The binder covers a mostly helical surface of the Acb2/Tad1 hairpin domain-containing protein from the Terrabacteria group, where charged side chains mix with nonpolar ones. The binder is a nanobody, numbered sequentially rather than by an antibody scheme, and its three variable loops are CDR1, CDR2 and CDR3. Every structure and every effect on binding here comes from a model's predictions, and none is measured.

Target sequence: MSKETIARNFTYHKPTDEQDSLYQSIRAKGRELAELIEDKCPGSREKSLAMTKLEECVMWANASVARNISEGDAS

Starting nanobody: QVQLQESGGGLVQAGGSLRLSCAASGNIISISLNGWYRQAPGKEREFVAGIARSGFTEYADSVKGRFTISRDNAKNTVYLQMNSLKPEDTAVYYCAVFLPDPEDPFYTRFYWGQGTQVTVSS

Backbone model:
């Protein structure tokens, strides 16, 4: 019984150990800053915006790291 | 598992237009940072355009005013409209999806498409 129900183009890419170390460091520092803002800044629209921008900052930083391991290993 | 499928590449004359599409499996486009990158022969992969979760867009200087990134969250698809194409735009174009982890928004999972060739002839 051969039902290949899923012929998918899987594009998941596992980070190298060096990249993972960078992602963990960026994540840890981002979390530290988020916790400081949560604890010390009064509740406000500005605080909510700051948290949103911090998440975005981390995503962009991670994208910069990820770009440097292009899929050159497609062979 | 996240699967990305790019389409819309091809051969076009200088001054022409192409629209690239990147369809994602799963309902992830609306919560990700989405981007287009390109790699010309003998060059490093470079940033072309990105759209943040908030909807803000950014472009490489070399494509500003000519390229437009957009997305359709209902279709889980990201687009790159490329107008006024130049031979310098010739490259393999890659869709990228940077997905925050559901339990830790500071941890990101990375997905790349297989690439679609764009060739601009003079």
């Amino acid at each position: 019984m051969s039902k290949e129900t899923i012929a998918r183009n899987f594009t998941y890419h596992k980070p190298t150990d060096e990249q993972d170390s960078l992602y963990q460091s960026i994540r840890a520092k981002g979390r530290e800053l988020a916790e400081l803002i949560e604890d010390k800044c009064p509740g406000s629209r500005e605080k909510s915006l700051a948290m949103t921008k911090l998440e975005e900052c981390v995503m962009w930083a991670n994208a910069s790291v990820a770009r440097n391991i292009s899929e050159g290993d497609a062979s | 598992q996240v699967q990305l499928q790019e389409s819309g590449g091809g051969l076009v004359q200088a001054g022409g237009s192409l629209r690239l599409s990147c369809a994602a499996s799963g309902n992830i486009i609306s919560i990700s940072l989405n981007g287009w990158y390109r790699q010309a022969p003998g060059k490093e992969r470079e940033f072309v355009a990105g759209i943040a979760r908030s909807g803000f867009t950014e472009y490489a200087d070399s494509v500003k005013g000519r390229f437009t990134i957009s997305r359709d969250n209902a279709k889980n698809t990201v687009y790159l409209q490329m107008n006024s194409l130049k031979p310098e735009d010739t490259a393999v174009y890659y869709c990228a999806v940077f997905l925050p982890d559901p339990e830790d928004p500071f941890y990101t999972r990375f997905y790349w498409g297989q690439g679609t060739q764009v060739t601009v002839s003079s």

Each mutant is made from the current lead, the best design so far, and compared with it. All changes are in the nanobody.

## Mutant 1: E58M and P105E

The starting design has no reliable pose, so its contacts are unknown. What follows from E58M in CDR2 and P105E in CDR3?

Prediction: The ranking is about the same. The model still cannot place the nanobody, and the starting design remains the current lead.

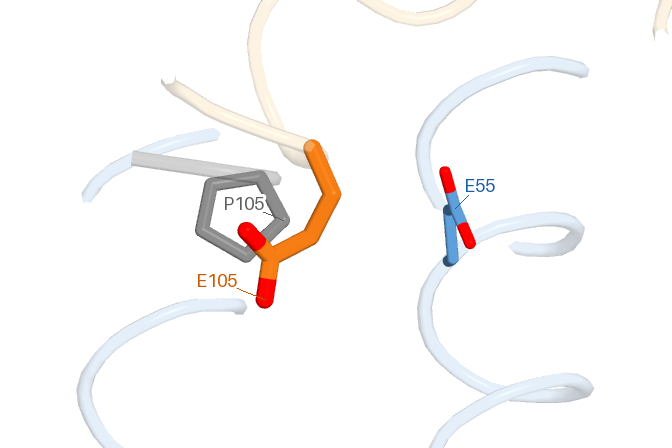
P105E near target E55, with the old side chain gray, the new one orange and the target blue. The close-ups each come from a single predicted structure, whose polar contacts are dashed; the text counts only contacts that most of the models share.

## Mutant 2: F56G and T108I

Neither old residue has known contacts. What happens when F56G removes a ring from CDR2 and T108I makes CDR3 less polar?

Prediction: Predicted affinity increases, and both changes enter the current lead. A pose emerges with I108 against target M59 and N62, while G56 makes no consistent contact. Nonpolar packing or a freer CDR2 could be responsible.

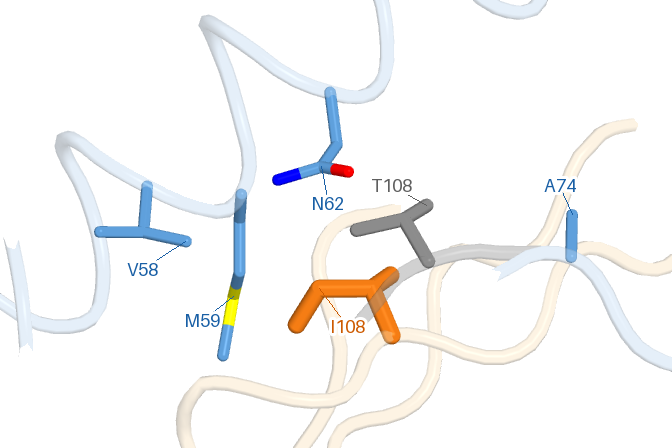
T108I beside target V58, M59 and N62.

## Mutant 3: I108T and F110D

In CDR3, I108 rests on target M59 and N62, and F110 on target Y23, N62, A66 and I69. How do the polar changes I108T and F110D fare?

Prediction: The mutant ranks level with the current lead and is set aside. T108 hydrogen-bonds to target N62, while D110 touches target A66 and forms a backbone-to-backbone hydrogen bond with target H13. These bonds may offset the lost packing.

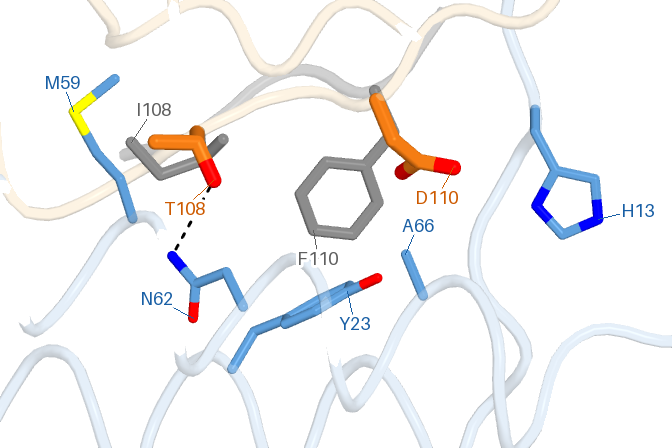
F110D and I108T among target H13, Y23, M59, N62 and A66, with the old binder laid onto the new pose.

## Mutant 4: D104R and F106W

In CDR3, D104 forms a salt bridge with target R31, and F106 nestles among target R27, G30, R31, A34, L54, E55 and V58. What do D104R and F106W do?

Prediction: This mutant comes out behind in the prediction, with no reliable pose. Arginine may repel target R31, tryptophan may crowd the pocket, or both.

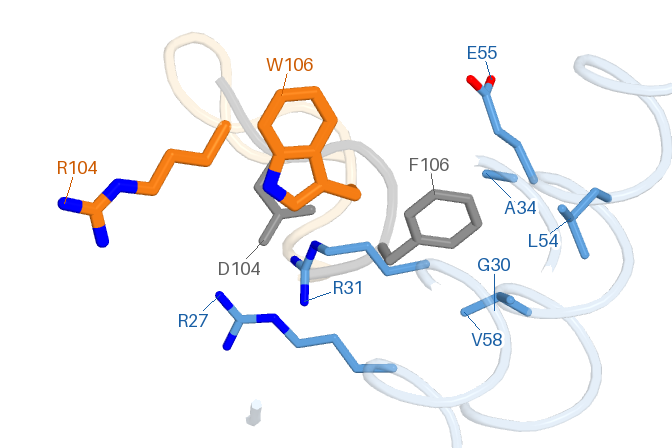
F106W and D104R near target R27, R31, L54 and V58, with the mutant laid onto the earlier pose.

## Mutant 5: A52S and S54D

In CDR2, A52 grazes target E56 and W60, while S54 hydrogen-bonds to target E56 through backbone and side chain. How does the model respond to A52S with S54D?

Prediction: The mutant ranks worse and cannot be placed confidently. Aspartate beside target E56 would bring like charges together, though A52S may also contribute.

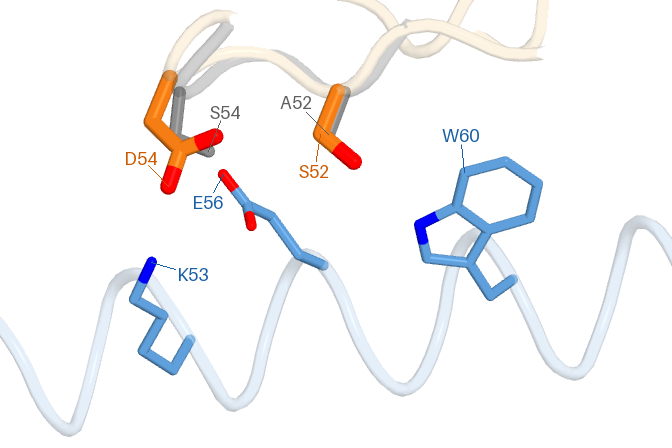
S54D and A52S near target K53, E56 and W60, with the mutant laid onto the earlier pose.

## Mutant 6: E58L and I108L

Binder E58 in CDR2 lies against target W60, and I108 against target M59 and N62. What comes of E58L with I108L?

Prediction: The pair underperforms in silico, and the pose becomes uncertain. Leucine branches differently from isoleucine and may fit less well, but the loss could equally come from position 58.

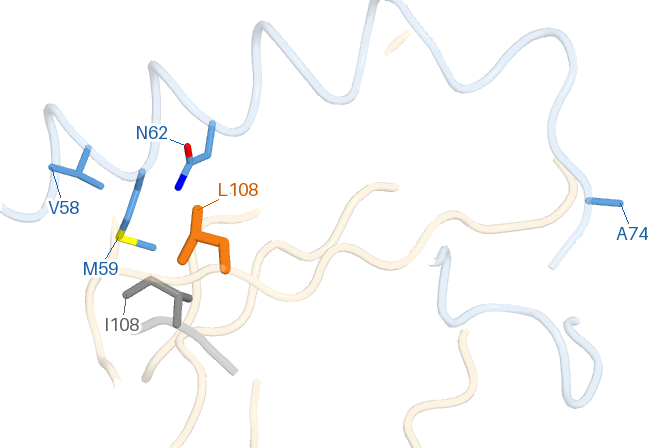
I108L beside target V58, M59 and N62.

## Mutant 7: F98Y and F110T

F98 in CDR3 touches target A63, and F110 spans target Y23, N62, A66 and I69. Where do F98Y and F110T leave the design?

Prediction: Predicted affinity is essentially unchanged, so neither is kept. Y98 still meets target A63, and T110 retains only target A66. The ring at 110 appears dispensable.

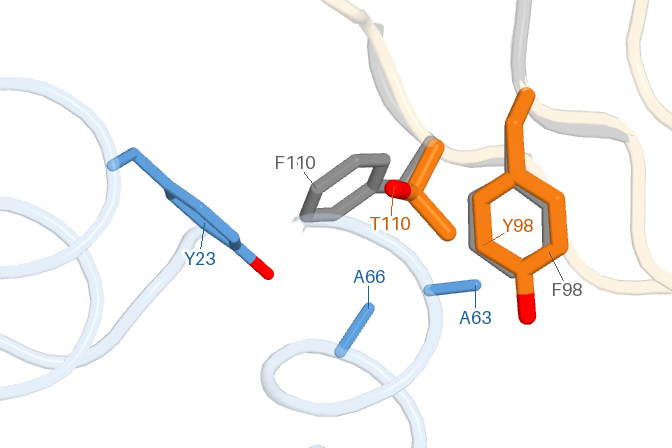
F110T and F98Y near target Y23, A63 and A66, with the old binder laid onto the new pose.

## Mutant 8: L33W and A52W

L33 in CDR1 sits on target M59 and W60, and A52 lightly brushes target E56 and W60. What is the effect of L33W with A52W?

Prediction: The mutant is less likely to bind, by the model, and has no dependable pose. Two bulky rings near target W60 may exceed the available space.

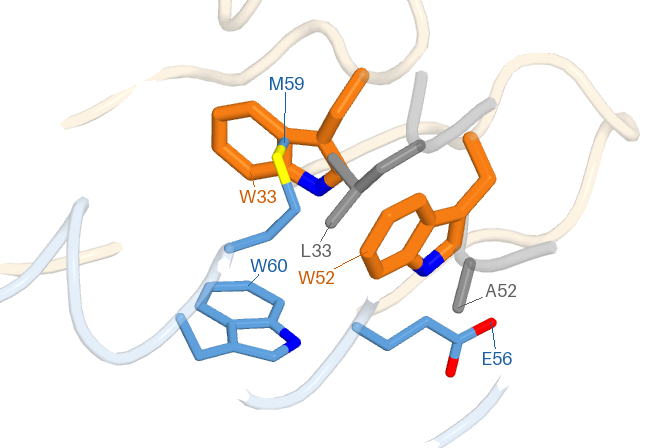
L33W and A52W near target E56, M59 and W60.

## Mutant 9: L33Y

How does L33Y alone perform in place of the leucine that touches target M59 and W60?

Prediction: It ties with the current lead, which stays. Y33 lies against target E56 and M59, and the pose shifts. Binder F98 gains target M59 and binder F110 gains target A63, while binder E58, P100 and F106 lose target W60, M59 and R31, respectively. Gains and losses seem to cancel.

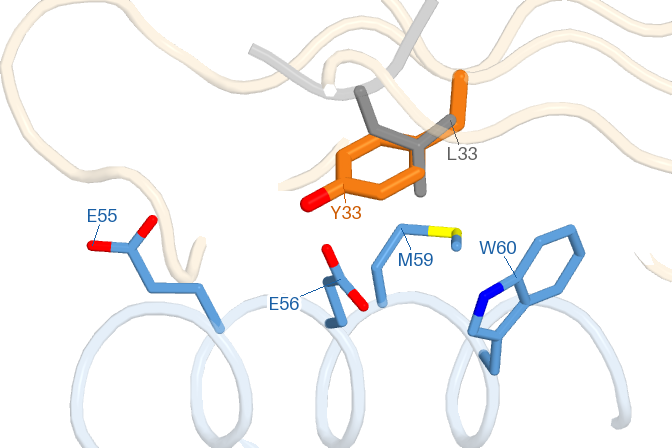
L33Y among target E55, E56, M59 and W60.

## Mutant 10: Y107G

Y107 in CDR3 leans on target R27. What happens when Y107G removes its side chain?

Prediction: Predicted affinity decreases, and the model no longer settles on a pose. Aromatic rings pack well against arginine, so the lost contact probably matters. Glycine may also loosen the loop.

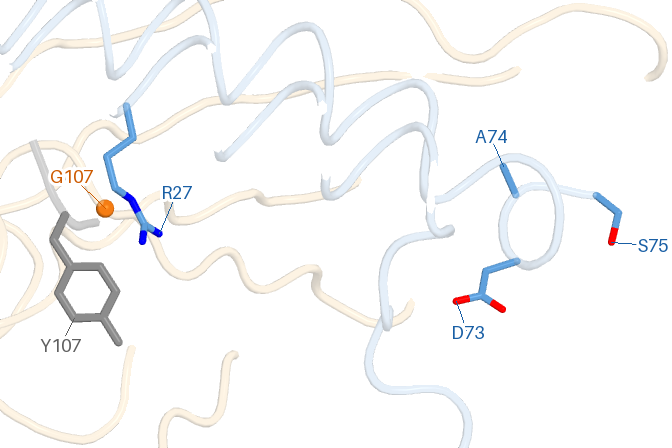
Y107G near target R27, D73, A74 and S75.

## Mutant 11: F98L and F106W

F98 contacts target A63, and F106 fills the pocket between the target stretches R27–A34 and L54–V58. How do F98L and F106W compare?

Prediction: They rank worse, without a trustworthy pose. Both mutants carrying W106 fall behind, which suggests a pocket too tight for tryptophan, although neither tests that change alone.

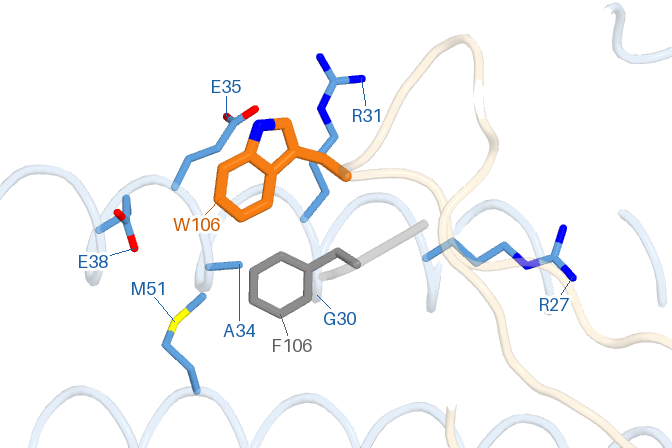
F106W near target R27, G30, R31 and A34.

## Mutant 12: E58D and Y107F

Binder E58 touches target W60, and Y107 touches target R27. What results when E58D shortens one side chain and Y107F removes the other's hydroxyl?

Prediction: This mutant outperforms the current lead in silico and replaces it, with both changes kept. The pose shifts, F107 stays on target R27, and D58 has no lasting contact. The ring seems sufficient at 107, but the contacts do not explain the gain.

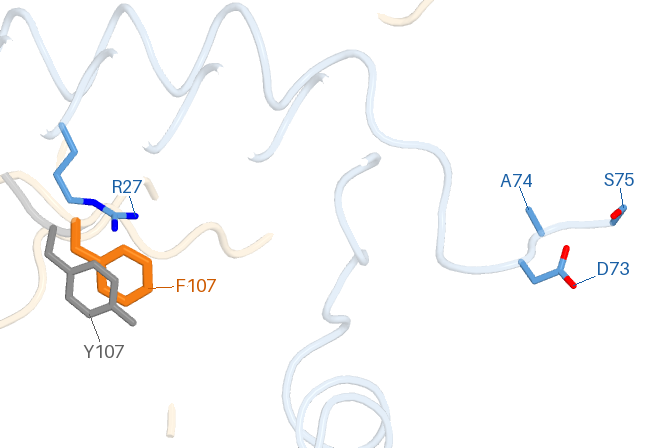
Y107F near target R27, D73, A74 and S75.

## Mutant 13: G50V

G50 in CDR2 only just reaches target W60. What does adding a side chain with G50V do?

Prediction: The mutant comes out behind in the prediction. V50 does press on target W60, but the pose shifts. Binder F47 moves from target W60 to R67, binder W112 moves from target R67 to H13, and binder R53 gains target M59. Valine may wedge the nanobody out of a better arrangement.

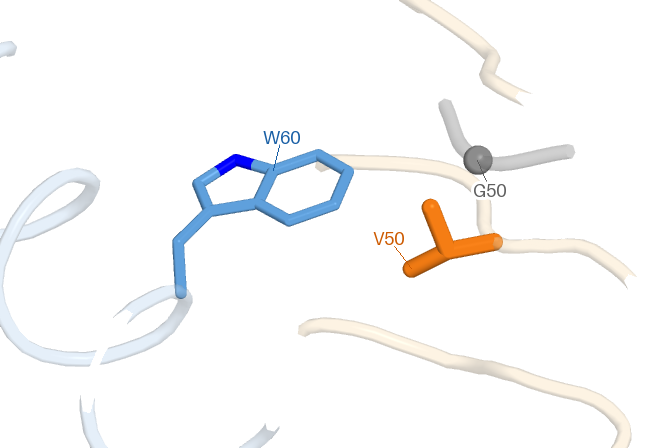
G50V beside target W60.

## Mutant 14: F106A and F110L

F106 occupies its pocket, and F110 now contacts target Y23, N62 and A66. What follows when F106A and F110L remove both rings?

Prediction: Predicted affinity decreases sharply, and no reliable pose remains. Since earlier mutants tolerate losing the ring at 110, the emptied pocket at 106 is the likelier cause.

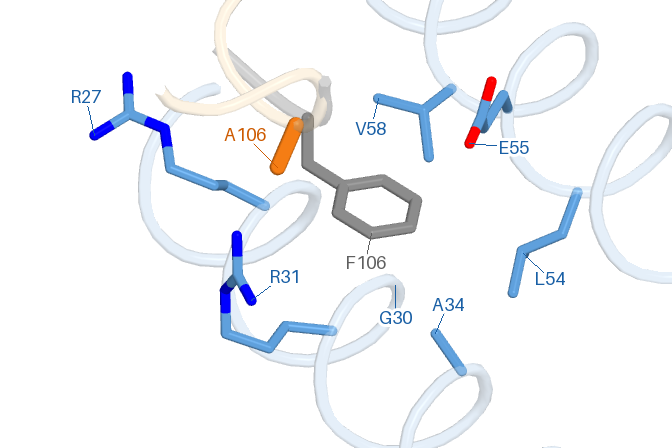
F106A near target R27, R31, L54 and V58, with the mutant laid onto the earlier pose.

## Mutant 15: D104Q

D104 pairs with the positive charge of target R31. How does the polar but neutral D104Q fare?

Prediction: It ranks far worse, and the model cannot place it with confidence. Glutamine can hydrogen-bond but cannot form a salt bridge, so the negative charge probably matters. That also fits the earlier result with D104R.

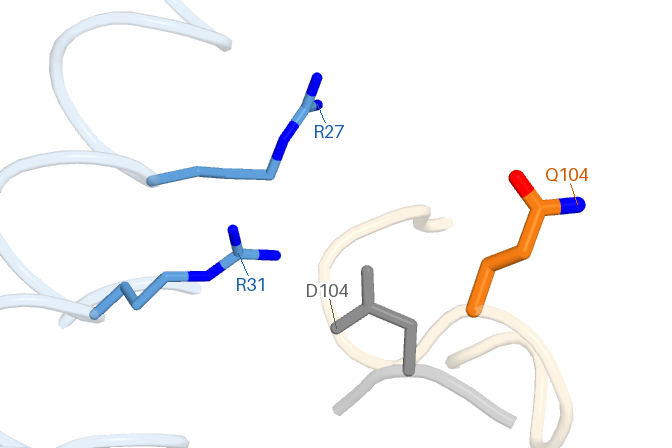
D104Q near target R27 and R31.

## Mutant 16: F110K

F110 lies against target Y23, N62 and A66. What happens when F110K substitutes a flexible, positively charged side chain?

Prediction: The mutant is far more likely to bind, by the model, and becomes the current lead. K110 keeps the packing on target Y23 and N62 and adds a hydrogen bond to N62. Elsewhere, binder D104 gains a salt bridge with target R27, and binder A52 settles against target E56 as binder S54 loses its backbone bond there. Lysine probably suits this site because it offers both a nonpolar stem and a polar tip.

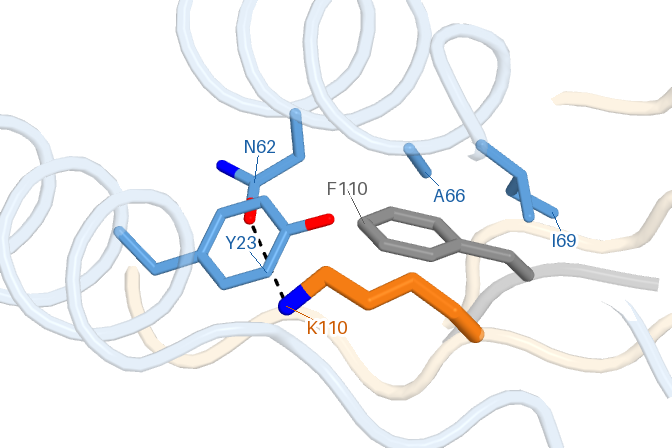
F110K among target Y23, N62, A66 and I69.

## What this target wants from a binder

The best design is mutant 16, carrying F56G, E58D, Y107F, T108I and F110K. It ranks far better than the start, with a moderately confident predicted interface.

Final nanobody: QVQLQESGGGLVQAGGSLRLSCAASGNIISISLNGWYRQAPGKEREFVAGIARSGGTDYADSVKGRFTISRDNAKNTVYLQMNSLKPEDTAVYYCAVFLPDPEDPFFIRKYWGQGTQVTVSS

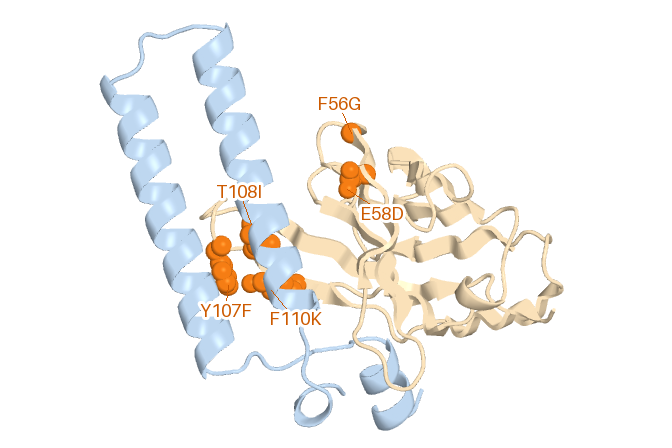
The whole final complex, with the target pale blue, the binder pale orange and the side chains that differ from the start as orange spheres.

The predictions favor an interface built around CDR3. They prefer aspartate at binder 104, facing target R27 and R31, an aromatic ring at 107 against target R27, and lysine at 110 against target Y23 and N62. Phenylalanine at 106, in the pocket lined by target A34, L54 and V58, and isoleucine at 108, on target V58, M59 and N62, also appear suitable, though both are tested only in paired changes.

Around this core, binder L33 and F47 cover target W60, binder F98 touches target A63, and binder R53 forms a salt bridge with target E55. Framework residues Y37, R45 and W112 meet target R67, but their importance is untested.

The model disfavors removing the charge at 104, stripping the side chain at 107 or placing valine at 50. Paired changes also argue, less firmly, against resizing F106, putting an acid at 54 beside target E56, or crowding target W60 with tryptophans.